The starting design is a 120-residue nanobody directed at a DUF3781 domain-containing protein from an unclassified Spiroplasma.

Target sequence: MSFYQKNEYNLSTHSYYRIKQRLNLNVSDLELRGKVNEIISRSTYSWETKKDLYIQSNINEIYFVIDKASKLIVTATKISYSKQLEILENEK

Starting nanobody: QVQLVETGGGLVQAGGSLRLSCAASGNIFNINVNGWFRQAPGKQRELVAAISSGRSREYADSVKGRFTISRDNTKGSVYLQMNSLKPEDTAVYYCAALLQIGPRTNRLYWGRGTQVTVSS

Co-folded model of the target and the binder:
């Protein structure tokens, strides 16, 4: 059994369009999940809360926001360092 | 692990200036983001300013143009220069540091706070 899993994260229905648009990805919908997981595998900065995982894409300062329980990418958006601190300060 | 100690608070008249300092000790080279928060009586704690290791500086709208965050990378010290102070700036000010302690694990460390009181 392999312990390494390509395409670990799935995209939510609502995130497909946002990911392609915000990351300017020129791939087919069939290839999008694979391309996104490739970008995630190369990420150099990430952090988490109890519920969510935040992975910097290194493209246009966009983070993938991932629900940890479902391994679902729920959105892709810019997150500033000040916003990161606010999110973590509010974490309980 | 990091310890943070704020200094420089006090009583100042409106229009005046104060400079807050945050001394850091311990594992200071793993700090990715420094911040200043403040909490006024009966209010929620709010972010005032943040500085990244890459030198990006960010400010709350209420303090833009009056406050400046800076970092001395040699000492690991962080500062908040507060000019044109107003009574609504009265609060306890807290230094915060965000450390990367694992590949995806971050920990936010806090100082004990320093009181700033701005009188009319």
């Amino acid at each position: 059994m392999s312990f390494y899993q390509k395409n670990e994260y799935n995209l939510s229905t609502h995130s497909y369009y946002r990911i392609k648009q915000r990351l300017n990805l020129n791939v087919s919908d069939l290839e999008l999940r694979g391309k996104v997981n490739e970008i995630i595998s190369r990420s150099t900065y990430s952090w988490e809360t109890k519920k969510d995982l935040y992975i910097q894409s290194n493209i246009n300062e966009i983070y993938f926001v991932i629900d940890k329980a479902s391994k679902l990418i729920v959105t892709a958006t810019k997150i500033s360092y000040s916003k990161q601190l606010e999110i973590l300060e509010n974490e309980k | 692990q990091v310890q943070l100690v704020e200094t420089g608070g006090g009583l100042v008249q409106a229009g005046g200036s104060l400079r807050l300092s945050c001394a850091a000790s311990g594992n200071i080279f793993n700090i990715n983001v420094n911040g200043w928060f403040r909490q006024a009586p009966g209010k929620q704690r709010e972010l005032v300013a943040a500085i990244s290791s890459g030198r990006s500086r960010e400010y709350a709208d209420s303090v833009k143009g009056r406050f400046t965050i800076s970092r001395d990378n040699t000492k690991g010290s962080v500062y908040l220069q507060m000019n044109s102070l107003k009574p609504e700036d009265t609060a306890v000010y807290y230094c915060a540091a965000l450390l990367q302690i694992g590949p995806r694990t971050n920990r936010l460390y806090w100082g004990r706070g320093t009181q700033v009181t701005v009188s009319s």

Every structure and binding effect here is computed, not measured. Numbering runs sequentially along each chain, not by an antibody scheme.

The nanobody sits against a helix of the target. Its V33, F37, L47 and L98 surround target L85, its E58 hydrogen bonds around target S82, and its R45 forms a salt bridge with target E89. CDR3 reaches over to a target strand carrying W47. Each trial makes replacements in the best design so far, the incumbent.

## Trial 1

We begin in CDR1, with G to I at position 35. Benchmarked against the incumbent, this variant ranks lower for predicted binding. Glycine only grazes target L85, whereas isoleucine rests against it. But binder V33 loses L85 and other contacts shift toward target Y81, suggesting that the added bulk displaces its neighbours.

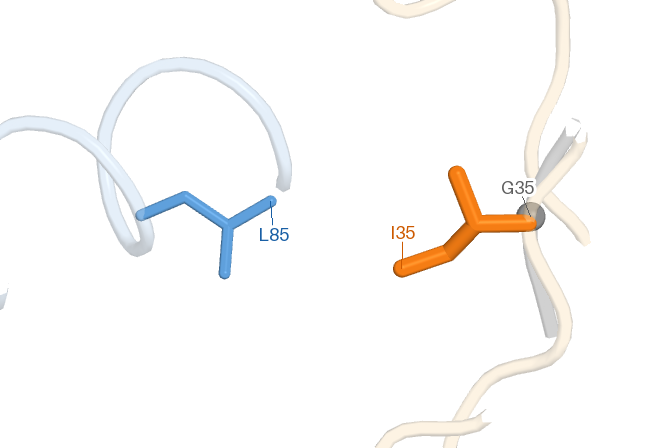
G to I at position 35 beside target L85, with the old binder overlaid on the new pose, old residue gray, new orange and target blue. Dashes in these pictures mark polar contacts in a single prediction; the discussion ignores those that don't recur across predictions.

## Trial 2

A to S at position 50 in CDR2, with L to V at position 108 in CDR3, yields a binder predicted to grip far less firmly. The alanine meets target S82, and the leucine meets target L88 and E89. Shorter valine may not reach as well, but the variant cannot be placed reliably, and either replacement could be responsible.

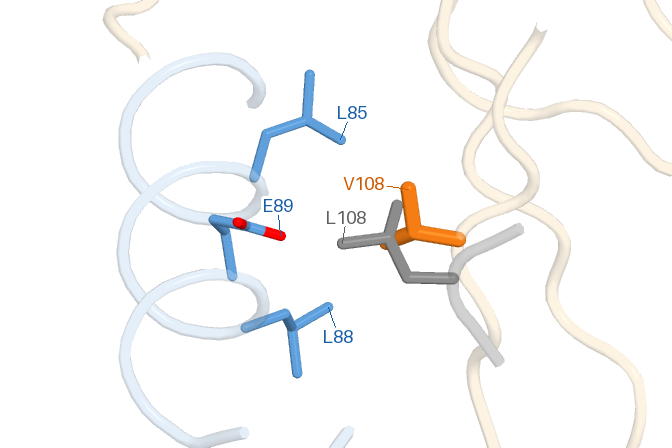
L to V at position 108, with target L85, L88 and E89.

## Trial 3

So, L to Y at position 98 and L to K at position 108, versus the incumbent: modelled binding is much weaker. Both CDR3 leucines touch target L88. The new contacts are uncertain, but a hydroxyl and a charge may suit that greasy patch poorly.

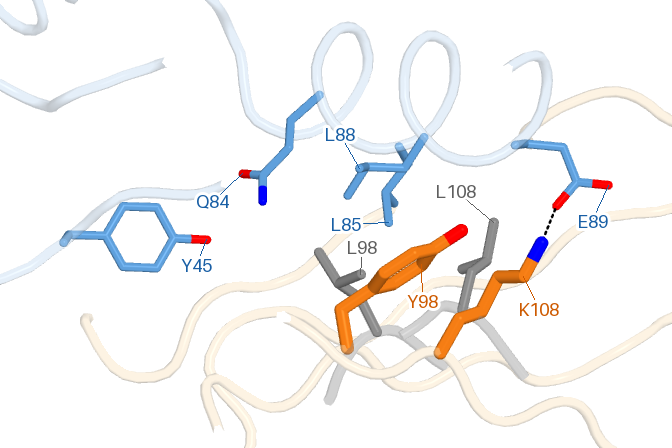
L to Y at position 98 and L to K at position 108, near target Q84, L85, L88 and E89.

## Trial 4

Introduced together, N to A at position 32 and R to G at position 104 are a predicted setback. In CDR1, alanine keeps the contact with target Y45. In CDR3, glycine trades arginine's contacts with target Y9 and L53 for a backbone hydrogen bond to target S46. Binder L108 also leaves the helix, so the losses plausibly outweigh the gain.

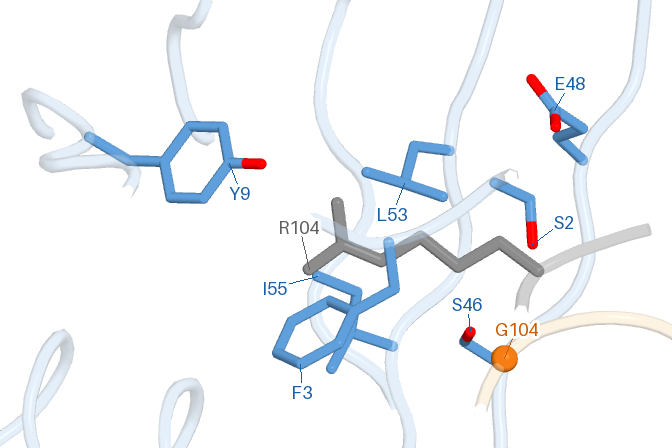
R to G at position 104, with target Y9, S46 and L53.

## Trial 5

Against the incumbent, R to Y at position 104 with L to Y at position 108 ranks far lower for computed binding. We remove the arginine bonded to target Y9 and the leucine lying against target L88. Rigid rings may fit badly, though no trustworthy arrangement emerges to show it.

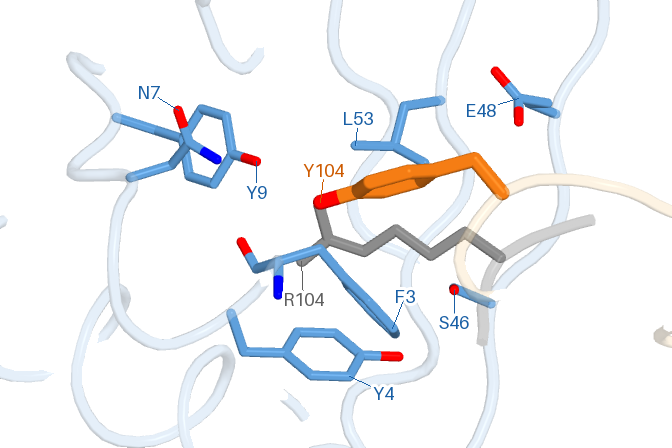
R to Y at position 104, with target F3, Y9 and L53.

## Trial 6

L to F at position 98 and T to L at position 105, both in CDR3, yield a firmer predicted grip. Phenylalanine keeps target L88 and exchanges Q84 and L85 for Y45 and W47, natural partners for an aromatic ring. Threonine only brushes target E48, and the new leucine has no lasting partner. Elsewhere, binder Q100 bonds to the backbone of target S46 and binder S56 meets target Y81, while binder R104 releases target Y9. We cannot divide the credit, and both replacements carry forward.

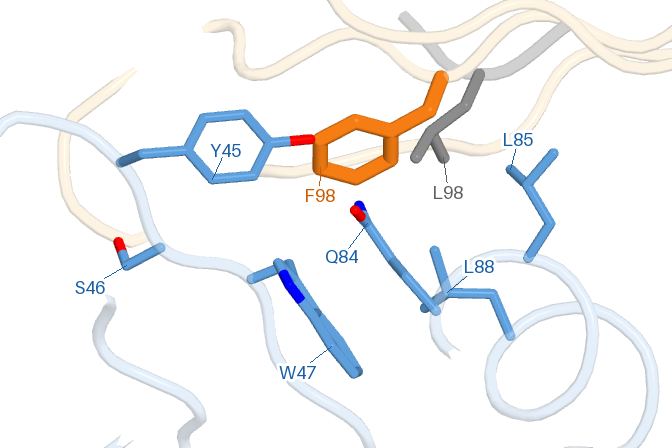
L to F at position 98, with target Y45, W47 and L88.

## Trial 7

Now V to I at position 33 and N to H at position 106, versus the new incumbent: expected binding is far weaker. The CDR1 valine nestles against target Y81 and L85, and the CDR3 asparagine against target W47. Larger side chains might crowd either site, but the variant's placement is unresolved.

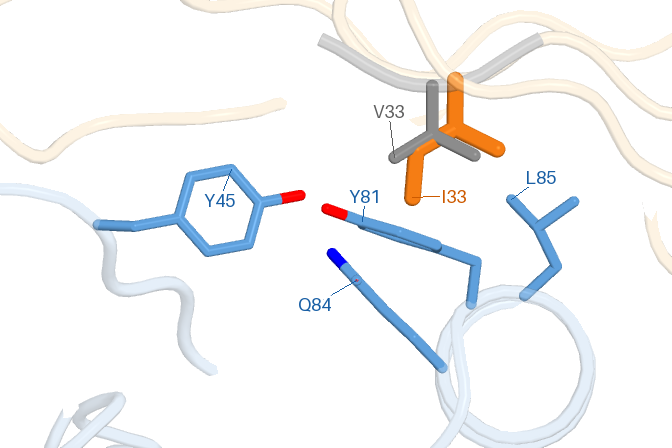
V to I at position 33, with target Y81 and L85.

## Trial 8

Introduced alone, N to H at position 106 is a large predicted setback. We get no dependable picture of what replaces asparagine's contact with target W47. We do learn that, in this incumbent, histidine is enough to do the damage.

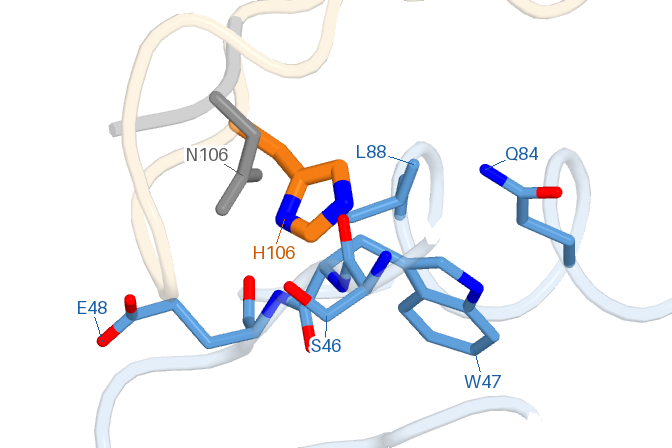
N to H at position 106, overlaid on the earlier pose, with target S46, W47 and E48.

## Trial 9

Benchmarked against the incumbent, F to L at position 98 with N to H at position 106 ranks higher for predicted binding. Both positions give up target W47 and lie against target Y45, and histidine pairs its backbone with that of target S46. Binder R104 gains target S43 and T44, plus a hydrogen bond to the backbone of I40.

Only position 98 separates this variant from trial 8, so the histidine's fate depends on its neighbour. Perhaps two rings compete for space, while leucine lets the loop settle along the strand. This becomes the incumbent, with binder L105 retained.

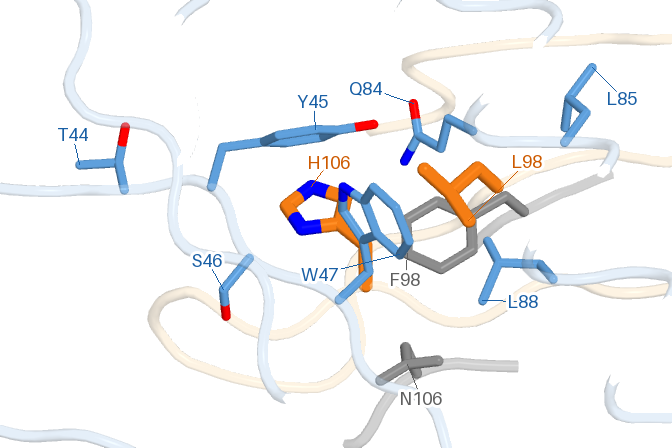
F to L at position 98 and N to H at position 106, with target Y45, S46 and W47.

## Trial 10

V to I at position 33 with R to G at position 104 yields a much looser modelled grip. The incumbent's arginine now spans target I40, S43 through S46, and I55. Glycine has no side chain to cover that surface, a likely cost, although the new geometry is uncertain and isoleucine may contribute.

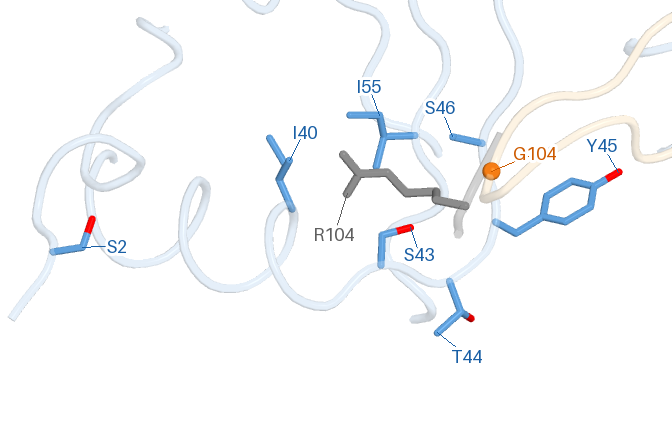
R to G at position 104, with target I40, S43, T44, Y45 and S46.

## Trial 11

So, A to G at position 50 and L to P at position 105, versus the incumbent: predicted binding is far weaker. The alanine touches target S82, and the leucine now lies against target W47 and E48. Glycine removes a methyl group and proline may distort the loop, but we have no reliable complex to check either idea.

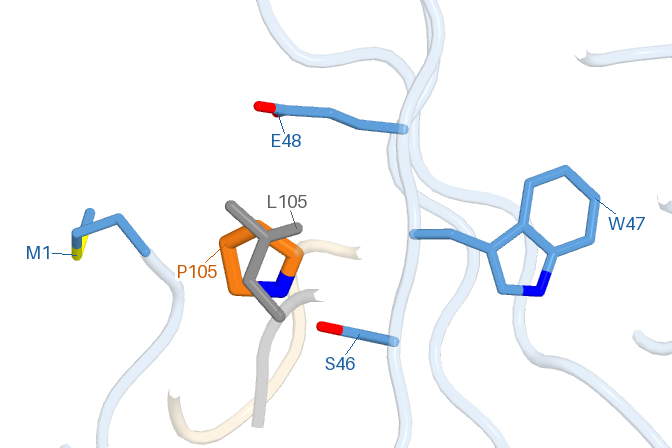
L to P at position 105, overlaid on the earlier pose, with target W47 and E48.

## Trial 12

In this binder, R to G at position 104 and L to A at position 105 are a major computed setback. Together the old side chains cover the target from S43 to E48. The variant finds no convincing seat, plausibly because so much of that cover is gone.

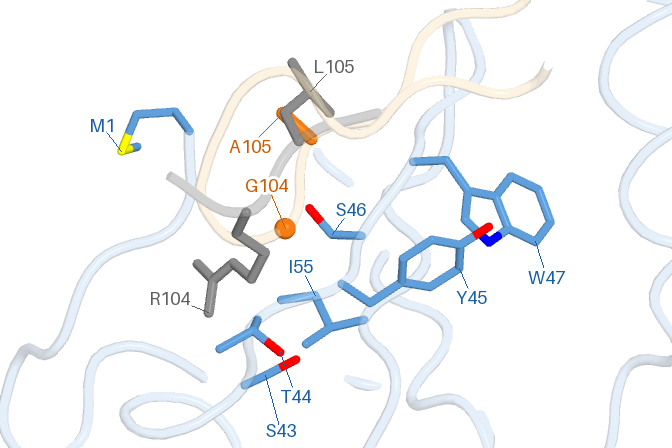
R to G at position 104 and L to A at position 105, overlaid on the earlier pose, with target S43 through W47.

## Trial 13

Set against the incumbent, P to H at position 103 with L to W at position 105 ranks far lower for predicted binding. The CDR3 proline skims target T44, while histidine finds no steady partner. Tryptophan keeps target W47 and swaps E48 for S46 and L53, but binder R104 loses target S43 and Y45. Added bulk or lost proline stiffness may unseat the arginine.

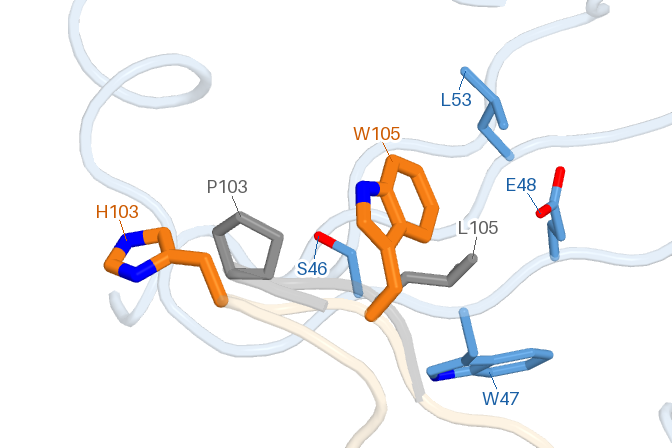
P to H at position 103 and L to W at position 105, with target S46, W47, E48 and L53.

## Trial 14

N to T at position 34, in CDR1, yields a binder predicted to grip more firmly. Both residues hardly reach target L85, so direct contact does not explain it. Binder L98, however, regains target Q84 and L88. Branched threonine may help by organising the nanobody's own surface. This replacement carries forward.

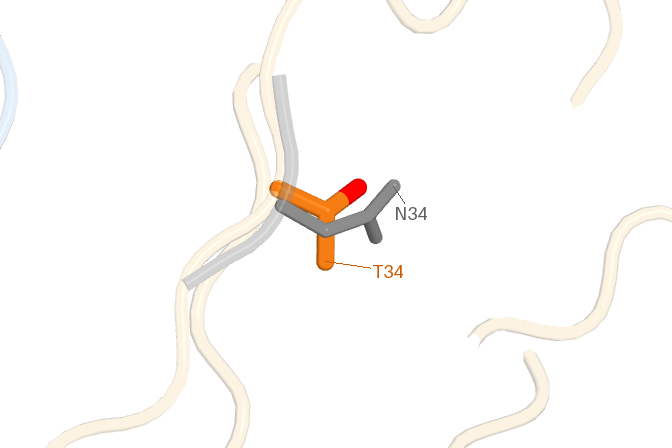
N to T at position 34, with no target residue near enough to draw.

## Trial 15

Now L to R at position 105, versus that incumbent: modelled binding is much weaker. Arginine keeps target E48, without a salt bridge, and loses target W47. Binder R104 shifts toward target E48 and L53, giving up its bond to I40. Leucine against the tryptophan seems to serve better than a positive charge near the glutamate.

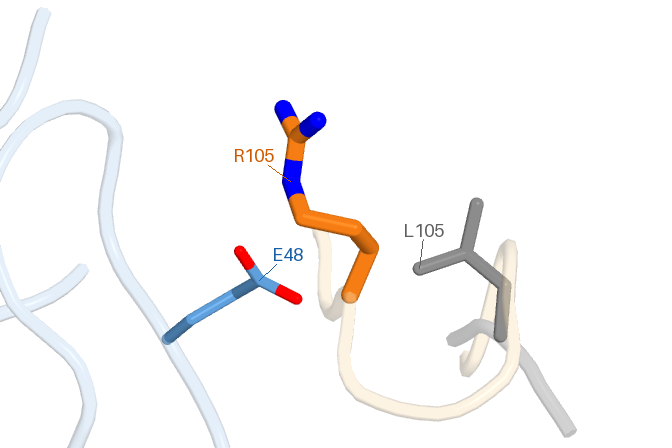
L to R at position 105 beside target E48, with the old binder overlaid on the new pose.

## Trial 16

Introduced together, G to M at position 35 and L to S at position 108 are a large predicted setback. Methionine reaches target Y81 and L85, where glycine made little contact. Serine trades target L88 for L85 and a hydrogen bond to E89. Yet the nanobody shifts, and its V33 and L47 lose target L85. The new contacts appear to come at the expense of the existing fit.

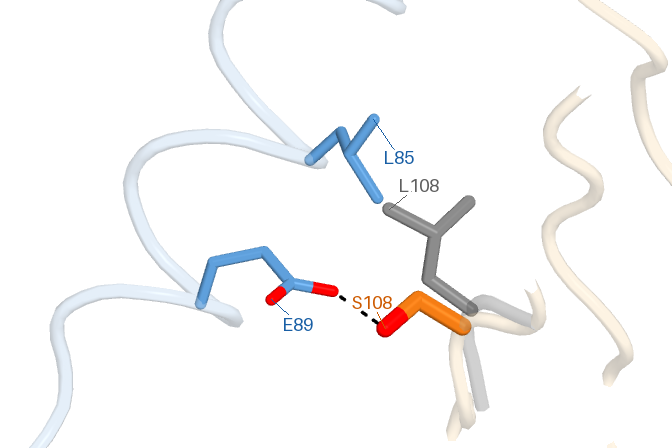
L to S at position 108 near target L85 and E89, with the old binder overlaid on the new pose.

## What this target wants

The best design comes from trial 14, and its sequence is: QVQLVETGGGLVQAGGSLRLSCAASGNIFNINVTGWFRQAPGKQRELVAAISSGRSREYADSVKGRFTISRDNTKGSVYLQMNSLKPEDTAVYYCAALLQIGPRLHRLYWGRGTQVTVSS

It carries N to T at position 34, T to L at position 105 and N to H at position 106. Its predicted binding ranks far above the start, with a confidently modelled interface.

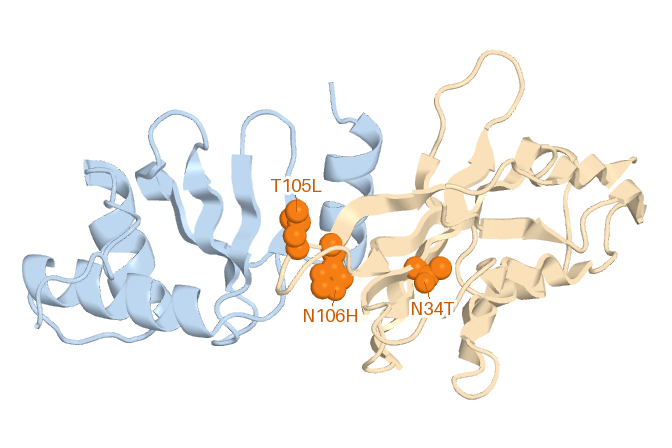
The final complex, with the target pale blue, the binder pale orange and side chains that differ from the start as orange spheres.

The predictions favor a binder that holds both helix and strand. On the helix, the binder's hydrophobic V33, F37 and L47 enclose target L85, while its L98 and L108 cover target L88, apparently helped by threonine at 34. Binder E58 and R45 supply polar anchors at either end, though no trial tests them.

Along the strand, the predictions favor a long arginine at binder position 104, leucine at 105 against target W47, and histidine at 106, provided 98 is leucine rather than phenylalanine. The backbones of binder R104 and H106 both pair with target S46.

They discourage bulk at binder position 35 and arginine at 105. Every variant replacing binder R104 or L108 also fares worse, although always alongside another replacement. Above all, they suggest avoiding a new contact that costs the neighbouring residues theirs.